Q: The target is a DUF2384 domain-containing protein from Sphingomonadales: MTTQTPDAATTPTPARTAPGRRFTPRNAVRLAPDAAERQGRVTRLAIEALGASAAILFLNSEHDGLSDRPLPLATASEDGLQSVLRLLEPAAA

The starting design is an 83-residue minibinder: SLLQMKFDAATDAFNRYLAAVEAGASPAVLNRKARRYVKRFDETLGRIKSLEAAGLADDEVKRIHSQFAFLERDFAQLLMSQQ

Predicted starting complex, target first:
């Protein structure tokens, strides 16, 4: 009588060995989908207009004519986003 | 799928930007990588919107759209963390 014994593959080994940081903070404040979209949009447009370094400074600094820094302002409302976009566009005149 | 490939390219561009930030890359290098991410992101978003408008948004499209929102949020927060 031959009994078949399981001798392999009981549990796959987890491959969570990457010390490299994925920037995915699970404890970060959650944004409503529309707010997250506005945050992303102003960020991308600022980078396109100014470059990454100047965009960071712009988004996190207070500016004349705005009631808050550009990133929170744009995130909070469509009106806030439009106010920030006016600052990113050069005057046509 | 084409959408999955575009999403993977955007994710790769994000990770390359993150790695450059962590390495202390020059402003010129950071700007190029950030612009590449923006391009890949916009291409992926455009594909999602096109499929939704055509009524072709199956479960894969919906799943990727949900994951795409996390990528967008993470990039903005990474940018803010640099001051």
């Amino acid at each position: 009588m031959t009994t078949q014994t399981p001798d392999a593959a009981t549990t796959p080994t987890p491959a969570r060995t990457a010390p490299g940081r994925r920037f995915t903070p699970r404890n970060a404040v959650r944004l409503a989908p529309d707010a997250a979209e506005r945050q992303g949009r102003v960020t991308r447009l600022a980078i396109e207009a100014l470059g990454a370094s100047a965009a960071i400074l712009f988004l996190n600094s207070e500016h004349d004519g705005l009631s808050d820094r550009p990133l929170p302002l744009a995130t909070a409302s469509e009106d806030g986003l439009q106010s920030v976009l006016r600052l990113l566009e050069p005057a046509a005149a | 799928s084409l959408l999955q490939m575009k999403f993977d390219a955007a994710t790769d561009a994000f990770n390359r930007y993150l790695a450059a930030v962590e390495a202390g890359a020059s402003p010129a290098v950071l700007n190029r990588k950030a612009r590449r991410y923006v391009k890949r992101f916009d291409e992926t978003l455009g594909r999602i919107k096109s499929l939704e408008a055509a009524g072709l948004a199956d479960d894969e499209v919906k799943r990727i759209h949900s994951q795409f929102a996390f990528l967008e949020r993470d990039f903005a927060q990474l940018l803010m963390s640099q001051q």

Where do they meet?

A: The binder's second and third helices lie against a largely helical site, where the target offers hydrophobic Ile47, Ile56 and Leu71 alongside charged Glu37, Arg44 and Glu48. Every structure and effect here is predicted, and none is measured.

Q: How does changing binder Arg35 to Leu affect affinity?

A: Predicted affinity decreases. Arg35, on the second helix, hydrogen bonds to the backbone of target Glu48. A leucine side chain cannot do that, which may be why the variant has no reliable modelled placement. The starting design remains the current lead.

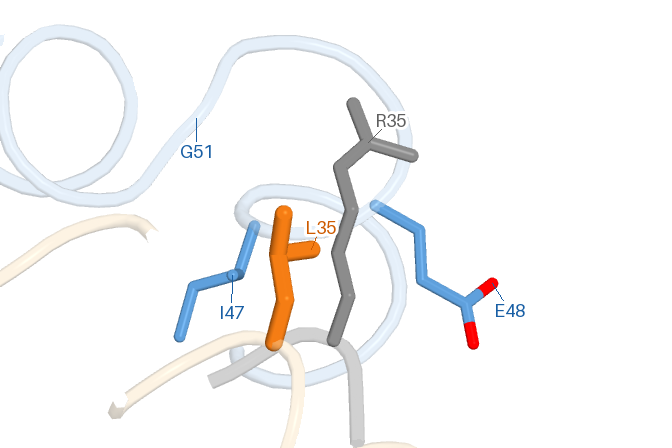
Binder Arg35 to Leu, with the old side chain gray, the new one orange, and target Ile47, Glu48 and Gly51 blue. Here and below, any dashes link polar atoms that lie close in one sampled model; the text goes by what most predictions agree on, which may be fewer bonds.

Q: If binder Gln77 to Met were the only difference, would binding remain the same?

A: Yes, it is predicted to stay about the same. This third-helix glutamine only grazes target Ala28 and Val29. Methionine rests against target Pro25 and Ala28, but binder Asp74 loses contact with target Phe23, perhaps cancelling the benefit. Gln77 stays.

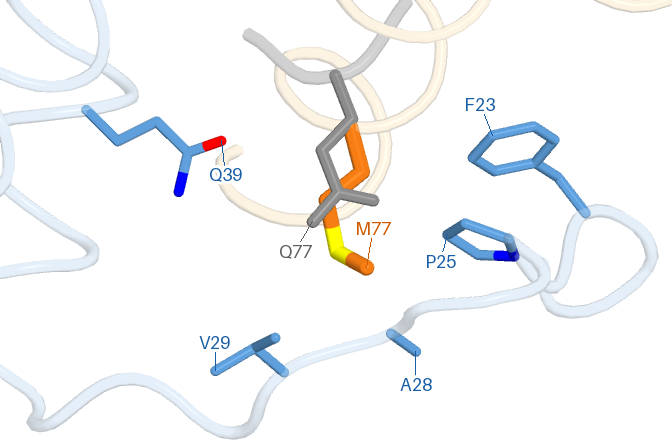
Binder Gln77 to Met, near target Phe23, Pro25, Ala28 and Val29.

Q: What is the net effect of binder Leu79 to Tyr?

A: A net loss in predicted binding. Leu79, on the third helix, sits against target Ile56. With tyrosine, the binder's placement becomes uncertain; the larger, more polar side chain may fit this hydrophobic spot poorly.

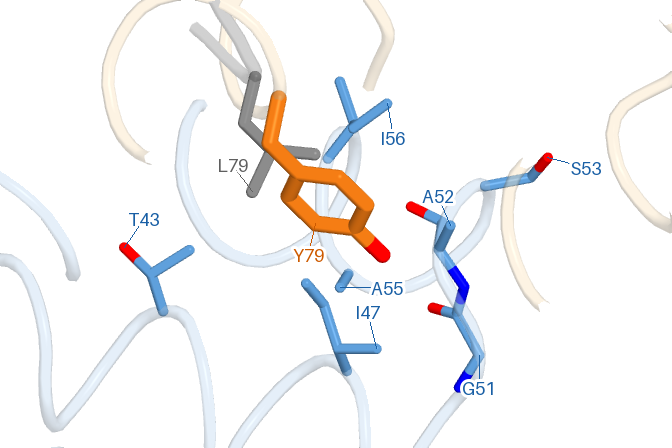
Binder Leu79 to Tyr, overlaid on the earlier design's pose near target Thr43, Ile47 and Ile56.

Q: What does binder Leu30 to Tyr do to affinity?

A: Computed affinity falls. Leu30, on the second helix, hardly reaches target Ala52, and the variant has no dependable position on the target. So faint a contact does not explain the loss.

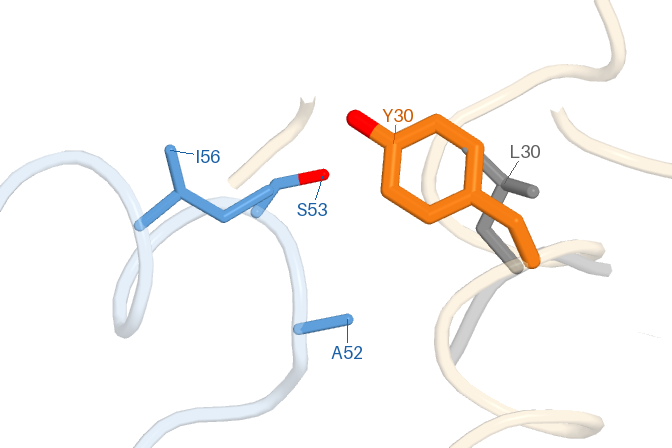
Binder Leu30 to Tyr, overlaid on the earlier design's pose near target Ala52, Ser53 and Ile56.

Q: Would binding be unchanged with binder Ala76 to Thr alone?

A: No, it is predicted to increase, and this design becomes the current lead. On the third helix, alanine contacts target Gln39, whereas threonine reaches target Leu71. Its small branched side chain plausibly fills space that alanine leaves open.

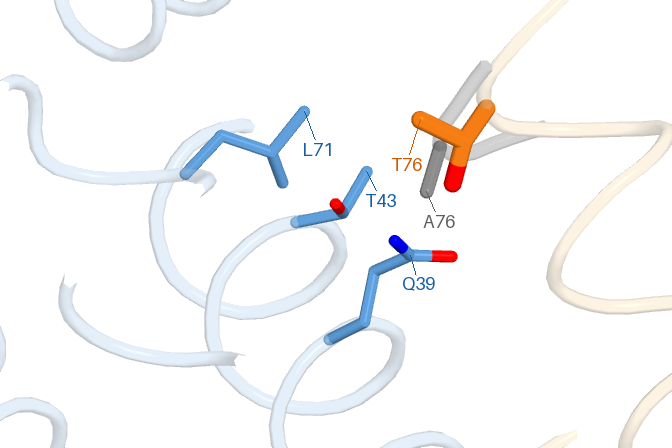
Binder Ala76 to Thr, near target Gln39, Thr43 and Leu71.

Q: What is the net result of binder Leu18 to Lys together with Arg73 to Gln?

A: A net gain in modelled binding, and both are carried forward. On the first helix, Leu18 brushes target Arg21, while lysine finds no lasting partner. On the third, Arg73 skims target Arg26 and Gln39, while glutamine settles against target Leu31 and Ala36. The contacts suggest a role for Gln73, but this pair cannot apportion the credit.

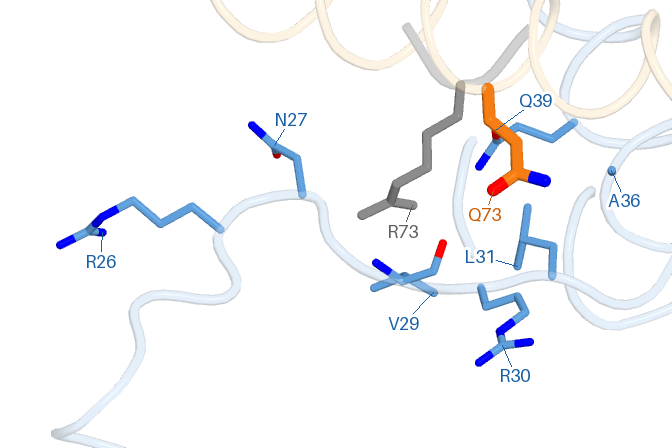
Binder Arg73 to Gln, near target Arg26, Leu31, Ala36 and Gln39.

Q: How does affinity respond to binder Glu72 to Lys?

A: Predicted affinity drops sharply. Glu72, on the third helix, forms a salt bridge with target Arg44. Lysine loses it and only brushes target Ala36, Glu37, Gln39 and Gly40, while binder Gln73 leaves target Ala36. New contacts elsewhere, including a hydrogen bond from binder Thr76 to target Thr43, do not compensate. Reversing the charge beside an arginine is the likely cause.

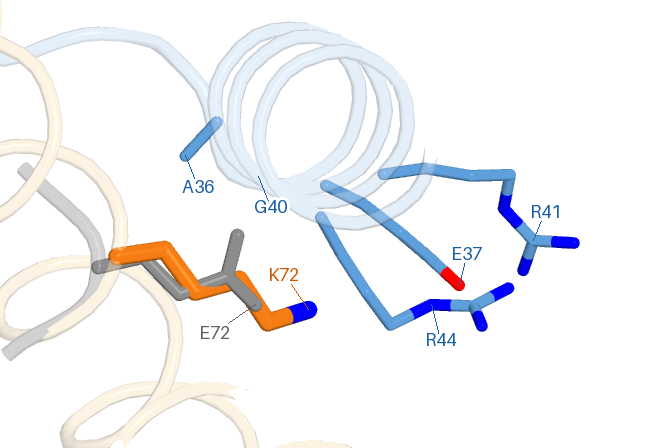
Binder Glu72 to Lys, near target Glu37, Gly40 and Arg44.

Q: With only binder Leu79 to Phe, would binding hold steady?

A: No, it is expected to decrease. In the current lead, Leu79 nestles against target Ile47 and Ile56. Phenylalanine adds target Thr43, Ala52 and Ala55, but binder Arg35 loses its backbone hydrogen bond, and binder Gln73 and Phe75 lose target Leu31 and Thr43, respectively. The ring seems to make room by disturbing the wider interface.

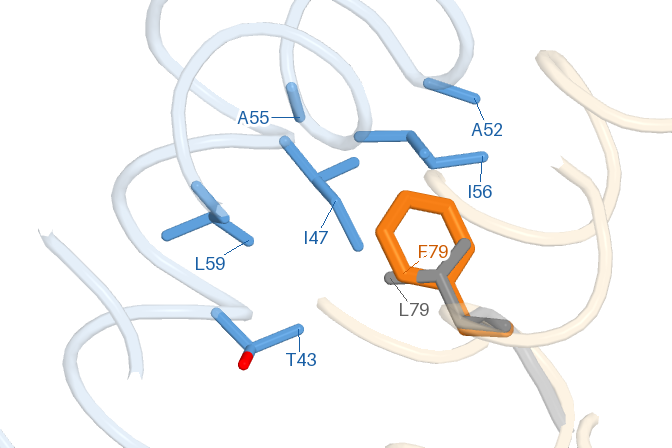
Binder Leu79 to Phe near target Thr43, Ile47 and Ile56, with the old binder overlaid on the new pose.

Q: On balance, what comes of binder Gln73 to Phe?

A: A loss in predicted binding. Glutamine's contacts with target Leu31 and Ala36 give way to glancing ones with target Arg30 and Gln39. Although binder Gln82 gains contact with target Ile56, the rigid ring apparently cannot sit where the slimmer glutamine does.

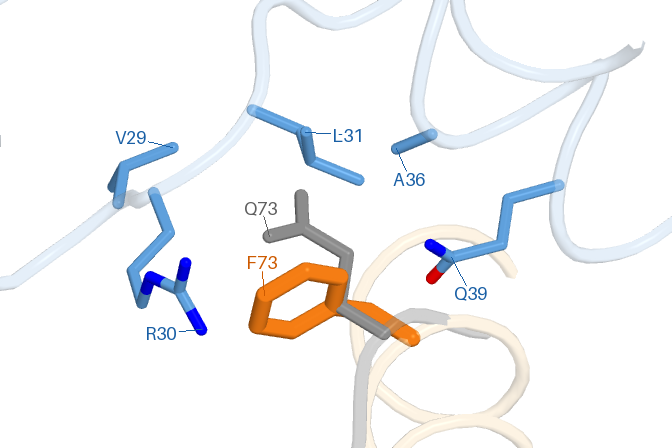
Binder Gln73 to Phe, near target Arg30, Leu31, Ala36 and Gln39.

Q: What effect does binder Asn31 to Asp have on affinity?

A: No discernible effect is predicted. Either residue at this second-helix position hydrogen bonds to the backbone of target Ala52, which may explain the tie. Aspartate also lies against target Gly51 and Ala52, and binder Gln83 bonds to the backbone of target Ile56, without evident benefit. Asn31 stays.

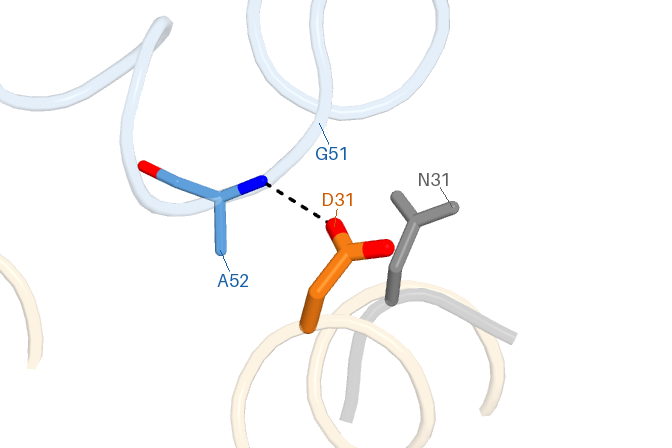
Binder Asn31 to Asp, near target Gly51 and Ala52.

Q: If binder Phe41 to Arg and Gln73 to Met were the only differences, would binding be the same?

A: No, predicted binding falls steeply. Phe41, on the second helix, leans on target Arg44, and Gln73 on target Leu31 and Ala36. The variant cannot be placed reliably. Repulsion between the new arginine and target Arg44 is plausible, but neither substitution can be blamed alone.

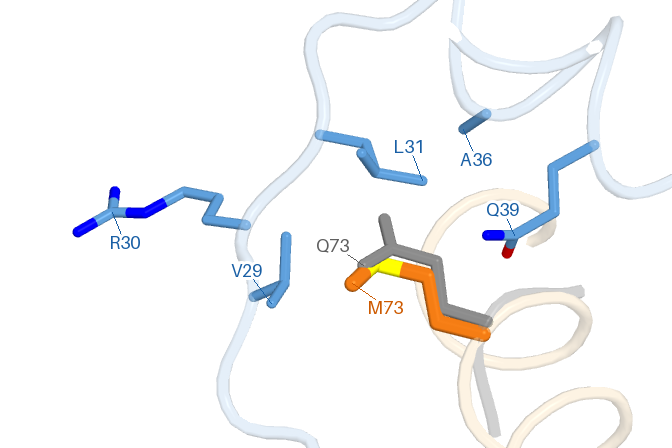
Binder Gln73 to Met, overlaid on the earlier design's pose near target Leu31, Ala36 and Gln39.

Q: What is the net effect of binder Arg35 to Glu?

A: A net loss in computed binding. The hydrogen bond to the backbone of target Glu48 is replaced by one to the backbone of target Ala52. Arginine donates hydrogen bonds whereas glutamate accepts them, so the change of partner may require a less favorable fit.

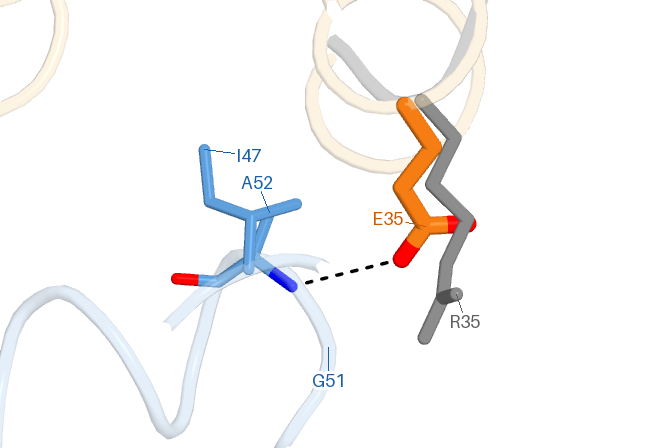
Binder Arg35 to Glu near target Ile47, Gly51 and Ala52, with the old binder overlaid on the new pose.

Q: How does binder Ala69 to Met affect affinity?

A: Predicted affinity is about the same. Ala69, on the third helix, scarcely meets target Ala36. Methionine reaches target Glu37, but a flexible nonpolar chain against a charged residue may offer little. It is not kept.

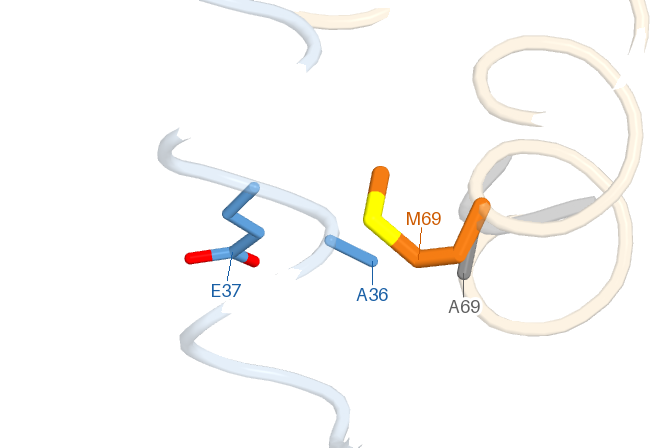
Binder Ala69 to Met, near target Ala36 and Glu37.

Q: Would binder Arg35 to Thr, by itself, leave binding unchanged?

A: No, modelled binding decreases. Threonine only grazes target Ile47 and is probably too short to bond with the backbone of target Glu48 as arginine does. Binder Gln73 also loses contact with target Ala36.

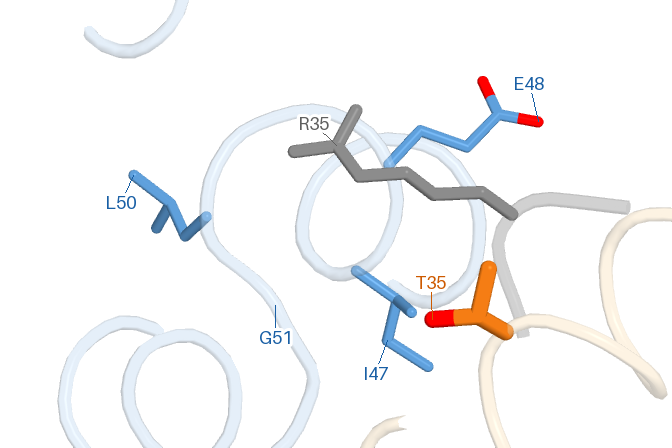
Binder Arg35 to Thr, near target Ile47, Glu48 and Gly51.

Q: What is the overall result of binder Ala69 to Leu?

A: A gain in predicted binding, making this the current lead. Where alanine hardly reaches target Ala36, leucine fits against target Pro33 and Glu37. Binder Thr76 also gains a hydrogen bond to target Thr43, and binder Gln83 one to target Asn60. Reaching the nonpolar proline ring may be what separates leucine from methionine.

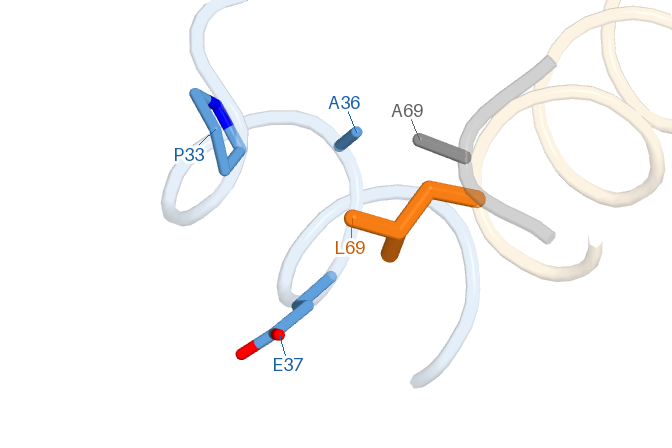
Binder Ala69 to Leu, near target Pro33, Ala36 and Glu37.

Q: What does binder Leu79 to Trp do to affinity?

A: Predicted affinity decreases greatly. Tryptophan keeps leucine's contacts with target Ile47 and Ile56, adds target Thr43, Ala52, Ala55 and Leu59, and hydrogen bonds to the Ala52 backbone. Binder Asp42 also moves clear of the like-charged target Glu48. Yet, as with phenylalanine, binder Arg35 loses its backbone hydrogen bond and binder Phe75 loses target Thr43. The bulky ring probably wedges the binder out of position.

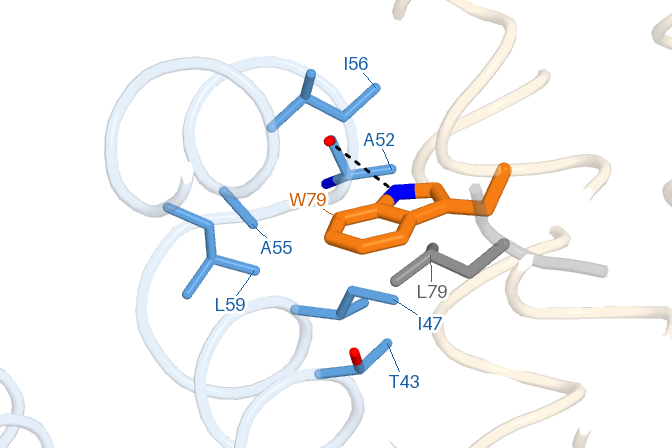
Binder Leu79 to Trp, near target Thr43, Ile47, Ala52, Ile56 and Leu59.

Q: If binder Phe41 to Leu and Leu69 to Phe were the only differences, would binding remain the same?

A: Yes, it is expected to stay about the same. Leu41 preserves the contact with target Arg44. Phe69 keeps target Glu37 but trades target Pro33 for Ala36, which binder Gln73 loses. The substitutions could each be neutral or could offset one another, and neither is kept.

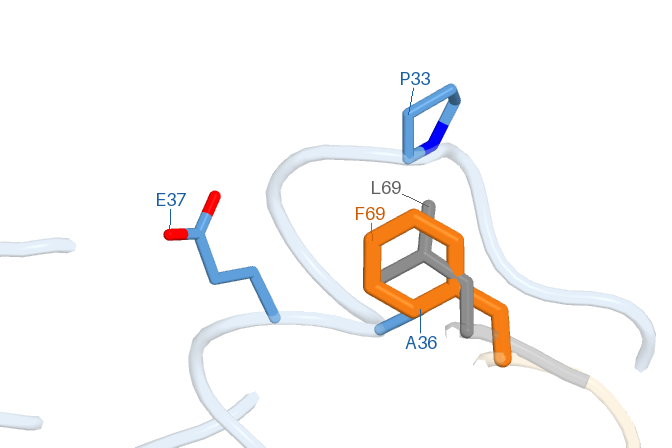
Binder Leu69 to Phe, near target Pro33, Ala36 and Glu37.

Q: What is the net effect of binder Pro27 to Tyr?

A: A net loss in modelled binding. At this second-helix position, both residues merely skim target Ser53, so the local contacts do not explain it. Binder Asn31 gains hydrogen bonds to that serine while binder Arg35 loses its bond to the backbone of target Glu48, suggesting an unfavorable shift of the helix.

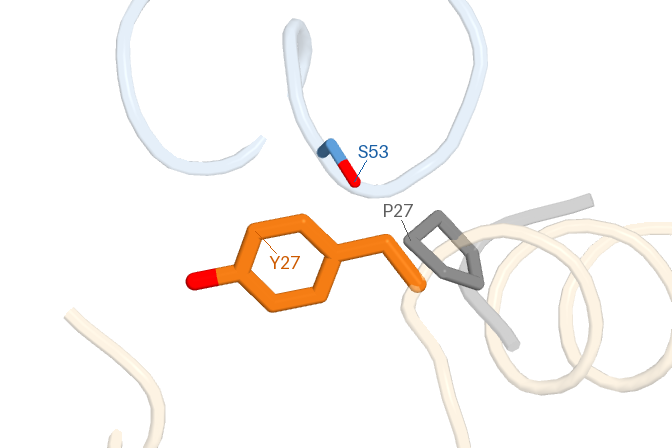
Binder Pro27 to Tyr, near target Ser53.

Q: How does binder Leu45 to Glu affect affinity?

A: Predicted affinity rises sharply, and this design becomes the current lead. Leu45, on the second helix, only grazes target Arg44, whereas glutamate forms a salt bridge with it. Binder Tyr37 also comes to rest against that arginine, while binder Val38 loses contact with target Glu48. The new glutamate lies near the like-charged target Glu37, but the attraction to the arginine appears to outweigh that.

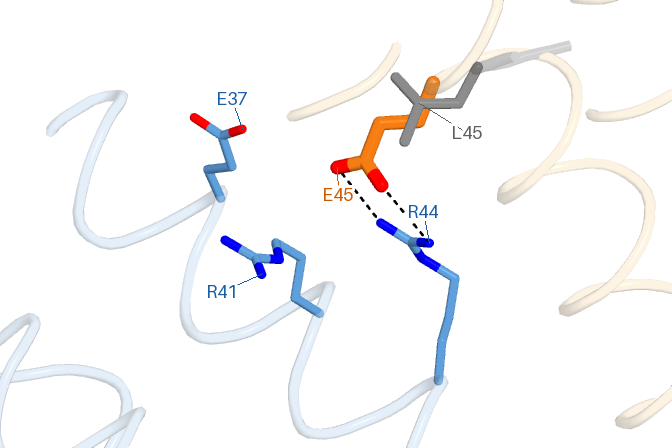
Binder Leu45 to Glu, near target Glu37, Arg41 and Arg44.

Q: Which design is best overall?

A: The one carrying Leu18 to Lys, Leu45 to Glu, Ala69 to Leu, Arg73 to Gln and Ala76 to Thr. It is predicted to bind far better than the starting design, with a confidently modelled interface. Its sequence is: SLLQMKFDAATDAFNRYKAAVEAGASPAVLNRKARRYVKRFDETEGRIKSLEAAGLADDEVKRIHSQFLFLEQDFTQLLMSQQ

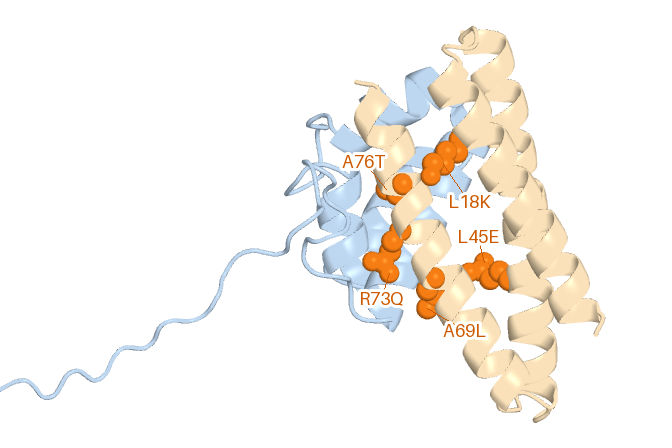
The whole final complex, with the target pale blue, the binder pale orange, and side chains that differ from the start as orange spheres.

Q: So what does this target want from a binder?

A: The predictions favor acidic side chains around target Arg44, supplied by binder Asp42, Glu45 and Glu72, with binder Tyr37 and Val38 resting against it. Nearby, binder Lys49 pairs with target Glu37.

On the nonpolar surfaces, they favor side chains that fit without crowding. Binder Ala34, Val38, Phe75 and Leu79 cover target Ile47, while binder Leu79 and Met80 cover target Ile56. Leucine at binder position 69 reaches target Pro33, and threonine at 76 both touches target Leu71 and hydrogen bonds to target Thr43.

They also favor polar side chains that bond to the target's backbone: binder Arg35 to target Glu48, binder Gln73 to target Leu31, and asparagine or aspartate at binder position 31 to target Ala52.

The predictions argue against lysine at binder position 72, against leucine, glutamate or threonine at 35, and against phenylalanine at 73 or tyrosine at 27 or 30. They also disfavor aromatic rings at 79, where added local contacts appear to come at the expense of the wider interface.